# Substitutions in an antibody Fv against a barstar domain

Target, a barstar (barnase inhibitor) domain-containing protein from Cyanobacteriota: MEQITAQPGTKVFYLDGKKINSKQTFLKQAAEAMEIPTYFGANWDAFDECITDLTWCPAQRYVILYNHADIFAQAEPTQYQIALDILNSAKEYWEANHIPLKFLVINK

Starting Fv: VH: QITLKESGPTLVKPTQTLTLTCTFSGFSLSTRRLYFSWIRQPPGKALEWLALIFDNDQKFNNPSLKSRLTVTKDTSKNQVVLTMTNMDPVDTATYYCARLNANLYFDYWGQGTLVTVSS VL: DIQMTQSPSSLSTSVGDRVTITCRASQGVSNDVAWYQQKPGKAPKLLIYEASNLQSGVASRFSGSGSGTDFTFTISSLQPEDVATYFCQQSKYDPLTFGQGTKLEIK

Structure prediction before any mutation:
């Protein structure tokens, strides 16, 4: 974790899971962490589009750190699975474009 | 043109296992962000969601039926299959397959198949 | 489970009239509500998503509003082809649940 976040050209997004217990709070925290422009529609399709765009915060690599993710997972398990699906697909998207993206879930 | 079609038996005896197949055309089951579900509607009653299968094969079953339901995908045949054990007359319903987007709204439905459970 | 309670259960009105159907969730579901139309012998069709967004290809006379627990579906000017049963659905909580339906008929 610390080694990749310290590399030059790395953009780190922190998702504080203590503030995330729903689709709505996840999208709010993600928009704040990623500085998503005001046109963000605050739904899963909009988030998917934004996480595979990121032209407003270009980087050589991206790291998403998500602590206490169990809170969202227990409260809205189906919505949590959609969030994971989008984050995992974003990792594959960026790797295909030669920009590493890591998504790290920290349940502590 | 996107279509979904349910197929399987229309009459099942109590305690038997129901197997329904949904065949998709106009798109591939390997398409990302498209999820699949089974929904039923007993005669004159509300729609009841049965199960959901994600593009990564993660599954969610309605808790009231969870031990009776199995949903699988066969991407090579463009099919999603529902298996429901220990059928009872109260399970008589029209069974629909449906496609969902990532926001969990059902944008395409099959025409439905009526399954009657009786001796 | 989240109960979605629709009102009225049936409605008979005239072509050109404004139609209003309500849906109440047993607890808050944000804007995670959709509305469907089901004509006799046909599969449901998605009309409205996220409480107020019109699905592509759906006539502009259909609209939706609401947030939290109280949701409204409106047909601004009823047409003969709008005879159907209408359902709300919440997608915030597992299991996904539907309203009992409102049967719309023309006098």
């Amino acid at each position: 974790m610390e080694q990749i976040t310290a590399q030059p050209g790395t953009k780190v997004f922190y998702l504080d899971g203590k503030k995330i217990n729903s689709k709505q709070t996840f999208l709010k925290q993600a928009a704040e962490a990623m500085e998503i422009p005001t046109y963000f529609g605050a739904n899963w399709d909009a988030f998917d589009e934004c996480i595979t765009d990121l032209t407003w915060c270009p980087a050589q690599r991206y790291v998403i750190l998500y602590n206490h993710a169990d809170i969202f997972a227990q409260a809205e398990p189906t919505q949590y699975q959609i969030a994971l699906d989008i984050l995992n697909s974003a990792k594959e998207y960026w790797e295909a474009n030669h920009i590493p993206l890591k998504f790290l879930v920290i349940n502590k | 043109q996107i279509t979904l079609k349910e197929s399987g038996p229309t009459l099942v005896k109590p305690t038997q296992t129901l197997t329904l197949t949904c065949t998709f055309s106009g798109f591939s089951l390997s398409t990302r962000r498209l999820y699949f579900s089974w929904i039923r509607q007993p005669p004159g009653k509300a729609l009841e969601w049965l199960a959901l299968i994600f593009d990564n094969d993660q599954k969610f079953n309605n808790p009231s039926l969870k031990s009776r339901l199995t949903v699988t995908k066969d991407t090579s045949k463009n099919q999603v299959v529902l298996t429901m054990t220990n059928m009872d007359p109260v399970d008589t319903a029209t069974y629909y397959c449906a496609r969902l987007n990532a926001n969990l709204y059902f944008d395409y439905w099959g025409q439905g198949t009526l399954v009657t459970v009786s001796s | 489970d989240i109960q979605m309670t629709q009102s009225p259960s049936s409605l008979s009105t005239s072509v050109g009239d404004r139609v209003t159907i309500t849906c109440r969730a047993s607890q808050g579901v944000s804007n995670d509500v959709a509305w469907y139309q089901q004509k006799p012998g046909k599969a449901p069709k998605l009309l409205i998503y996220e409480a107020s967004n019109l699905q592509s290809g759906v006539a502009s006379r259909f609209s939706g509003s609401g947030s939290g627990t109280d949701f409204t579906f409106t047909i601004s000017s009823l047409q003969p082809e709008d005879v159907a049963t209408y359902f709300c659905q919440q997608s915030k909580y597992d299991p996904l649940t539907f309203g009992q339906g409102t049967k719309l008929e023309i006098k």

The site is largely helical. It includes K23 and Q24, a stretch around W44 with the acidic D45 and D48, and a surface running from E76 to S89. Antibody residues are marked VH or VL and numbered sequentially along each chain; unmarked residues are the target's.

Every structure and binding effect here is computed, not measured. Each design makes one substitution in the parent, the best design so far.

## The VH loops CDR-H1 and CDR-H3

Problem: If we make VH R32F, do we lose affinity?

Solution: Yes, predicted affinity falls. The parent's arginine forms a salt bridge with E92, which phenylalanine cannot do. The variant cannot be placed reliably on the target, so this explanation is tentative.

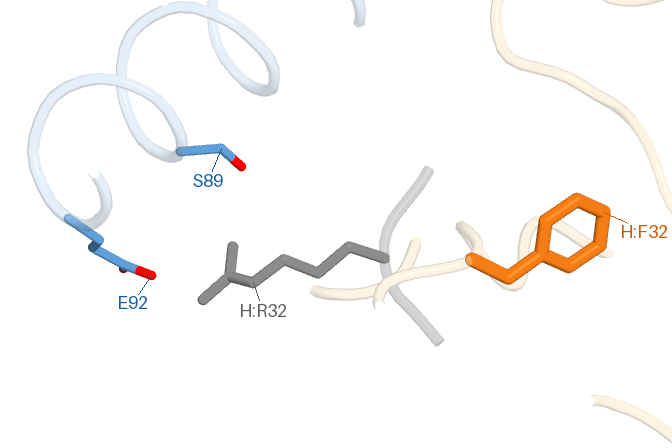
VH R32F is overlaid on the parent's pose near S89 and E92, with the old side chain gray, the new one orange and target residues blue. Dashes in these pictures mark polar contacts in a single prediction; the discussion ignores those that don't recur across predictions.

Problem: Does VH N103D make the association less stable?

Solution: No, the modelled association becomes more stable. Asparagine hydrogen-bonds to D45 and the W44 backbone. Aspartate bonds to the backbone of both, rests against N43 and W44, and adds a salt bridge with K23. These gains apparently outweigh the nearby negative charge of D45 and the lost packing of VH R33 against D48 and VH Y35 against I82. This design becomes the parent.

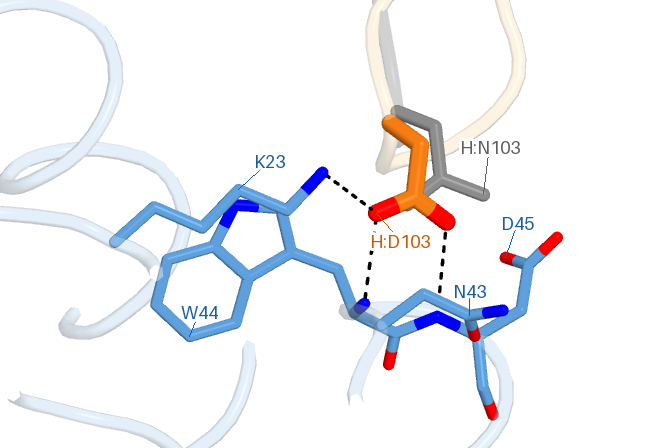
VH N103D is shown with K23, N43, W44 and D45.

Problem: How does the VH D103Y design bind compared with the parent?

Solution: It is predicted to bind far more weakly. No dependable pose emerges, but tyrosine lacks the charge that pairs with K23 and may be too bulky to sit by the backbone of W44 and D45.

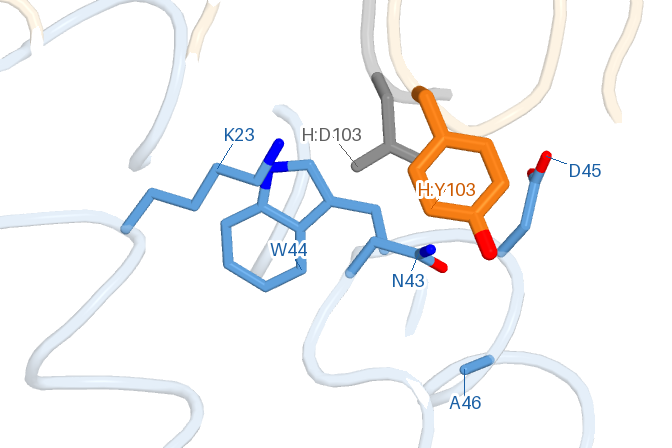
VH D103Y is overlaid on the parent's pose near K23, N43, W44 and D45.

## Around Q24, D48 and T78

Problem: Can you tell whether VL S30Y damages the interface?

Solution: The prediction is that it benefits binding. Both residues lie against Q24, but the ring offers a broader surface, which may explain the gain. The backbone of VL K92 also acquires a hydrogen bond to Q79. The tyrosine is carried forward.

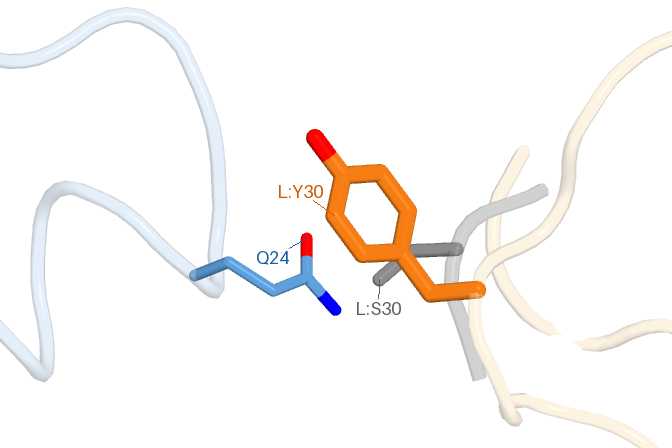
VL S30Y is shown beside Q24.

Problem: Which word fits binding after VH R33H, stronger or weaker?

Solution: Weaker, as modelled. Arginine forms a salt bridge with D48, touches I86 and hydrogen-bonds to S89. Histidine, shorter and mostly neutral, leans on D85 and I86 and makes neither polar contact. VH R32 gains packing against D48, but VH D55 now lies near the like-charged D85, possibly adding to the cost.

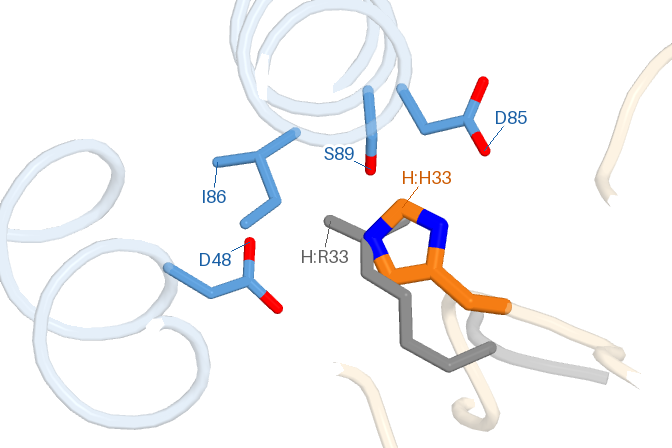
VH R33H is shown with D48, D85, I86 and S89.

Problem: Would the VL D94L design lose grip on the target?

Solution: Yes, its computed grip loosens greatly. A hydrogen bond to T78 gives way to nonpolar contact. VH F54 and VH F60 both lose their packing against T78, and VH F60 also leaves P77, although VH A102 gains contact with W44. Leucine seems to unsettle the whole patch around T78.

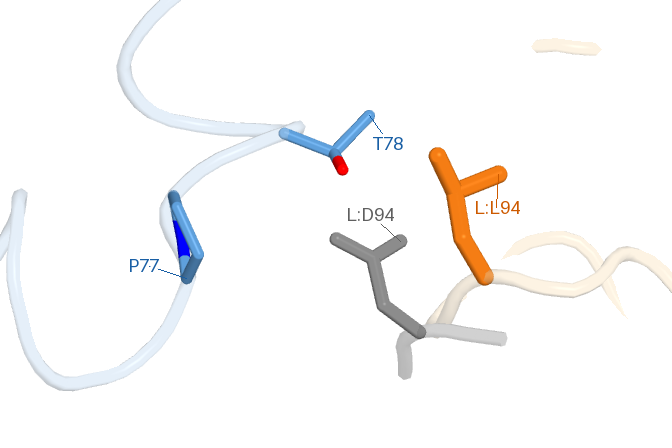
VL D94L is shown with P77 and T78.

Problem: If we make VL D94N, do we lose affinity?

Solution: Yes, affinity is expected to fall. Asparagine is about the size of aspartate, yet it only grazes T78 and the hydrogen bond is gone. Together with the leucine result, this suggests that the carboxylate is the better partner for T78.

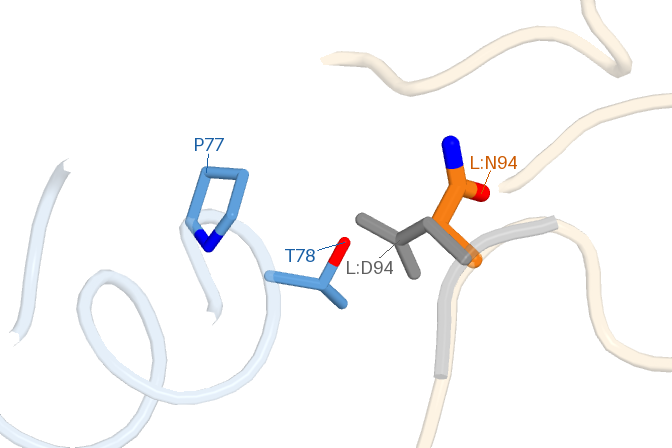
VL D94N is shown with P77 and T78.

Problem: Does VH R32Y make the association less stable?

Solution: Yes, the predicted association is much less stable. In this parent the arginine pairs with D48. Tyrosine finds no lasting contact, and the bond from VL K92 to Q79 disappears. Both aromatic replacements fare worse here, which points to a need for positive charge near the target's acids.

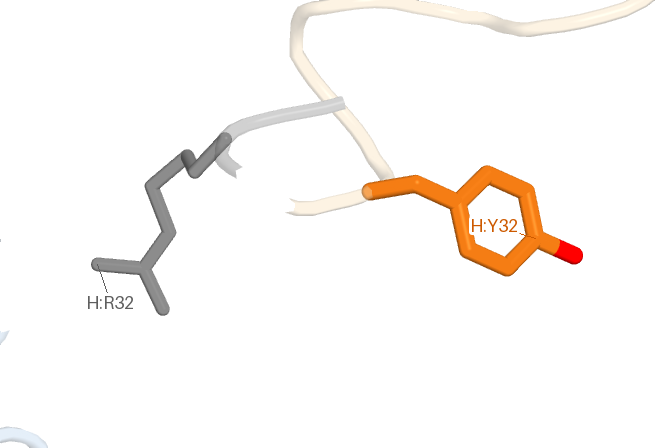
VH R32Y is shown with the parent overlaid on the new pose and no target residue near enough to draw.

## The surface around I82

Problem: How does the VH L104M design bind compared with the parent?

Solution: It binds more weakly in the model. Either side chain rests on I82, so the local contacts do not explain the difference. Branched leucine may fit better than flexible methionine, and the bond from VL K92 to Q79 is again lost.

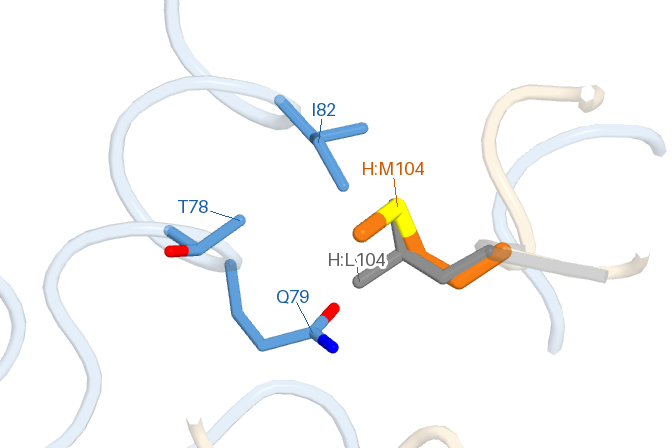
VH L104M is shown with T78, Q79 and I82.

Problem: Can you tell whether VH F54L damages the interface?

Solution: Binding is expected to benefit. Phenylalanine covers T78, Q81 and I82, while leucine keeps Q81 and I82. Meanwhile VH R33 gains a salt bridge with D85 and VH Y35 returns to I82. The smaller side chain may let these neighbours settle against the helix, even though VH D55 approaches the like-charged D85. This design is the new parent.

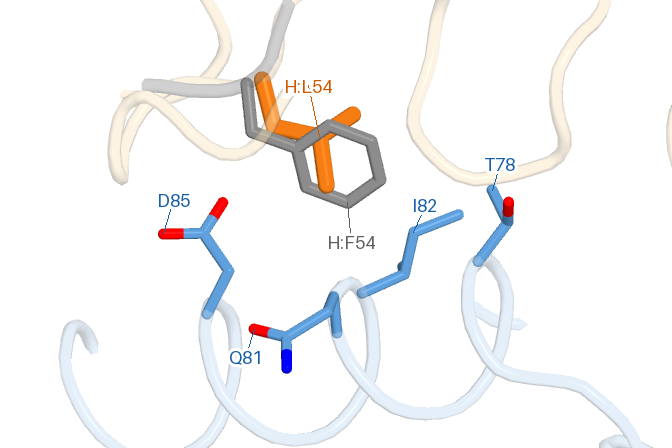
VH F54L is shown with T78, Q81, I82 and D85.

## Q24 and the acidic patch at D48 and D85

Problem: Is binding stronger or weaker with VL Y30W?

Solution: Neither; it is predicted to be about equal. Tryptophan lies against Q24 as tyrosine does, and its larger ring system appears to add nothing. The parent keeps tyrosine.

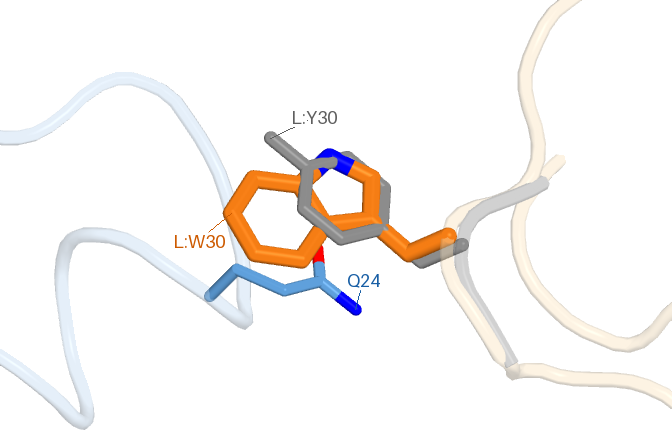
VL Y30W is shown beside Q24.

Problem: Would the VH R33M design lose grip on the target?

Solution: Yes, its modelled grip loosens. Methionine touches D85 and I86 but gives up the salt bridges to D48 and D85 and the hydrogen bond to S89. VH R32 picks up a bond to S89, leaving the missing charge as the likelier cause.

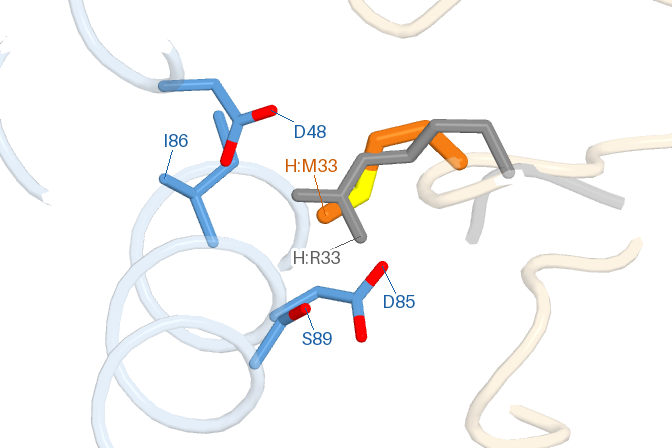
VH R33M is shown with D48, D85, I86 and S89.

Problem: If we make VL Y30G, do we lose affinity?

Solution: Yes, computed affinity drops. Without a side chain, the position loses its hold on Q24, and the bond from VL K92 to Q79 goes too. New packing of VH R33 against D85 evidently does not compensate. With serine also behind tyrosine, a broad side chain seems useful here.

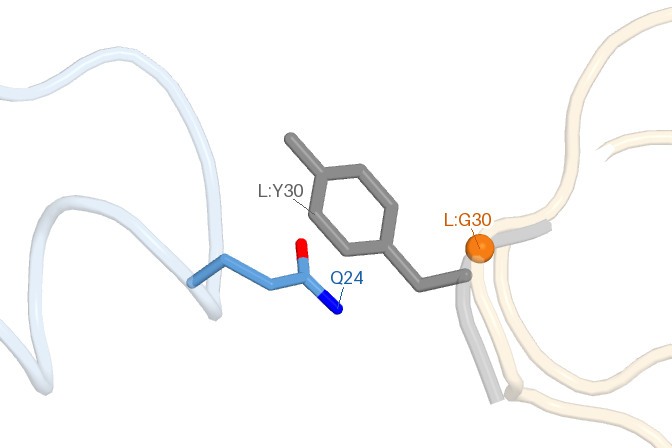
VL Y30G is shown beside Q24.

Problem: Does VH A102D make the association less stable?

Solution: Yes, it is predicted to become less stable. Aspartate keeps alanine's contact with W44 but brings a negative charge close to D48, which probably repels it. VH R33 also trades its D85 salt bridge for simple packing, and VL K92 loses its bond to Q79.

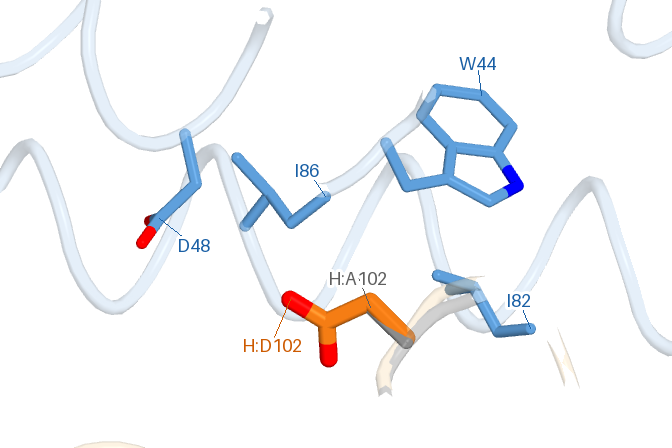
VH A102D is shown with W44, D48, I82 and I86.

Problem: How does the VL K92N design bind compared with the parent?

Solution: It is expected to bind about as well. Lysine's salt bridge with E76 and hydrogen bond to Q24 vanish, while the backbone bond to Q79 survives. Those side-chain contacts may be worth little more than the bonds to water they replace. The parent keeps lysine.

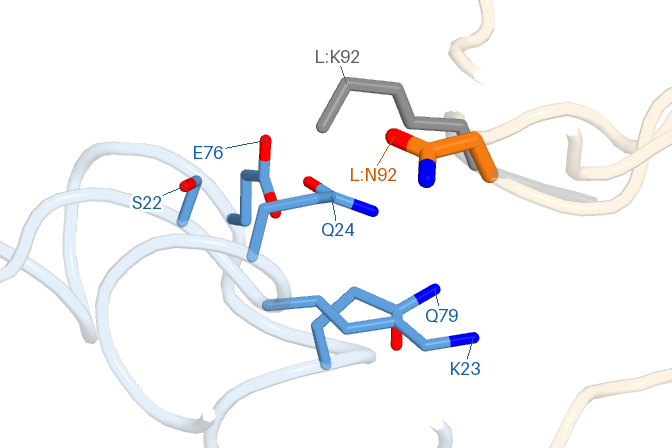
VL K92N is shown with S22, K23, Q24, E76 and Q79.

Problem: Can you tell whether VH R33Y damages the interface?

Solution: Yes, predicted binding suffers badly. Tyrosine hydrogen-bonds to D48 and spreads across D48, D85, I86 and S89, but the salt bridges are lost, as is the bond from VL K92 to Q79. As with histidine and methionine, packing seems unable to replace arginine's charge.

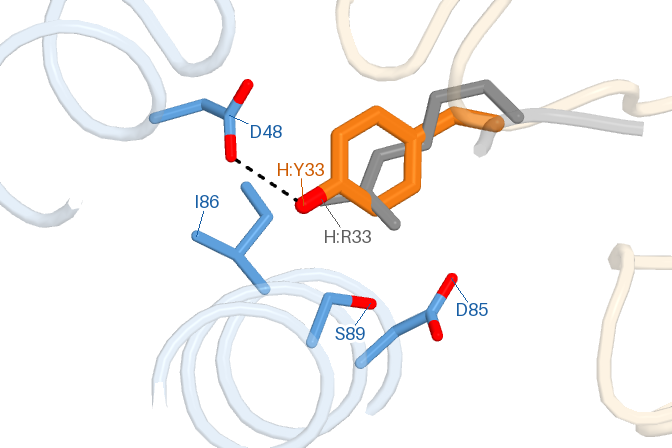
VH R33Y is shown with D48, D85, I86 and S89.

## The whole interface

The best design combines VH F54L/N103D with VL S30Y and is predicted to bind far better than the starting Fv.

Final Fv: VH: QITLKESGPTLVKPTQTLTLTCTFSGFSLSTRRLYFSWIRQPPGKALEWLALILDNDQKFNNPSLKSRLTVTKDTSKNQVVLTMTNMDPVDTATYYCARLNADLYFDYWGQGTLVTVSS VL: DIQMTQSPSSLSTSVGDRVTITCRASQGVYNDVAWYQQKPGKAPKLLIYEASNLQSGVASRFSGSGSGTDFTFTISSLQPEDVATYFCQQSKYDPLTFGQGTKLEIK

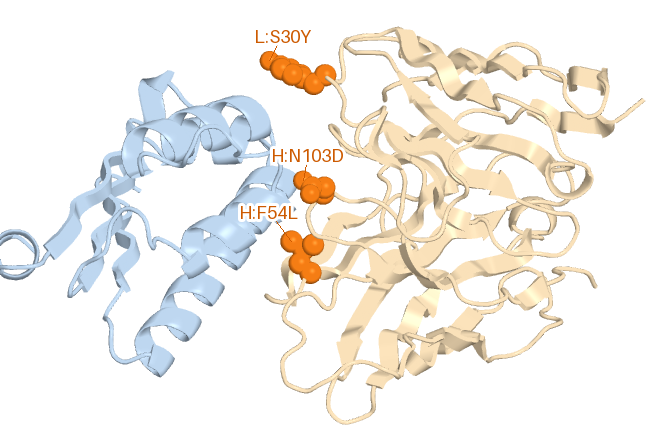
The final complex is shown with the target pale blue, the Fv pale orange and the substituted side chains as orange spheres.

The predictions favor charges matched to each local patch: arginines at VH 32 and VH 33 for the acidic surface around D48 and D85, and aspartate at VH 103 for K23 and the backbone of W44 and D45. Aspartate is also preferred at VL 94, where it bonds to T78. For packing, they favor leucines at VH 54 and VH 104 against I82, and tyrosine or tryptophan at VL 30 against Q24. VL 92 accepts lysine or asparagine, so not every salt bridge appears to carry the interface.

The predictions argue against replacing the VH 32 and VH 33 arginines or the VH 103 and VL 94 aspartates with neutral side chains, stripping the ring from VL 30, or placing an acid at VH 102 beside D48.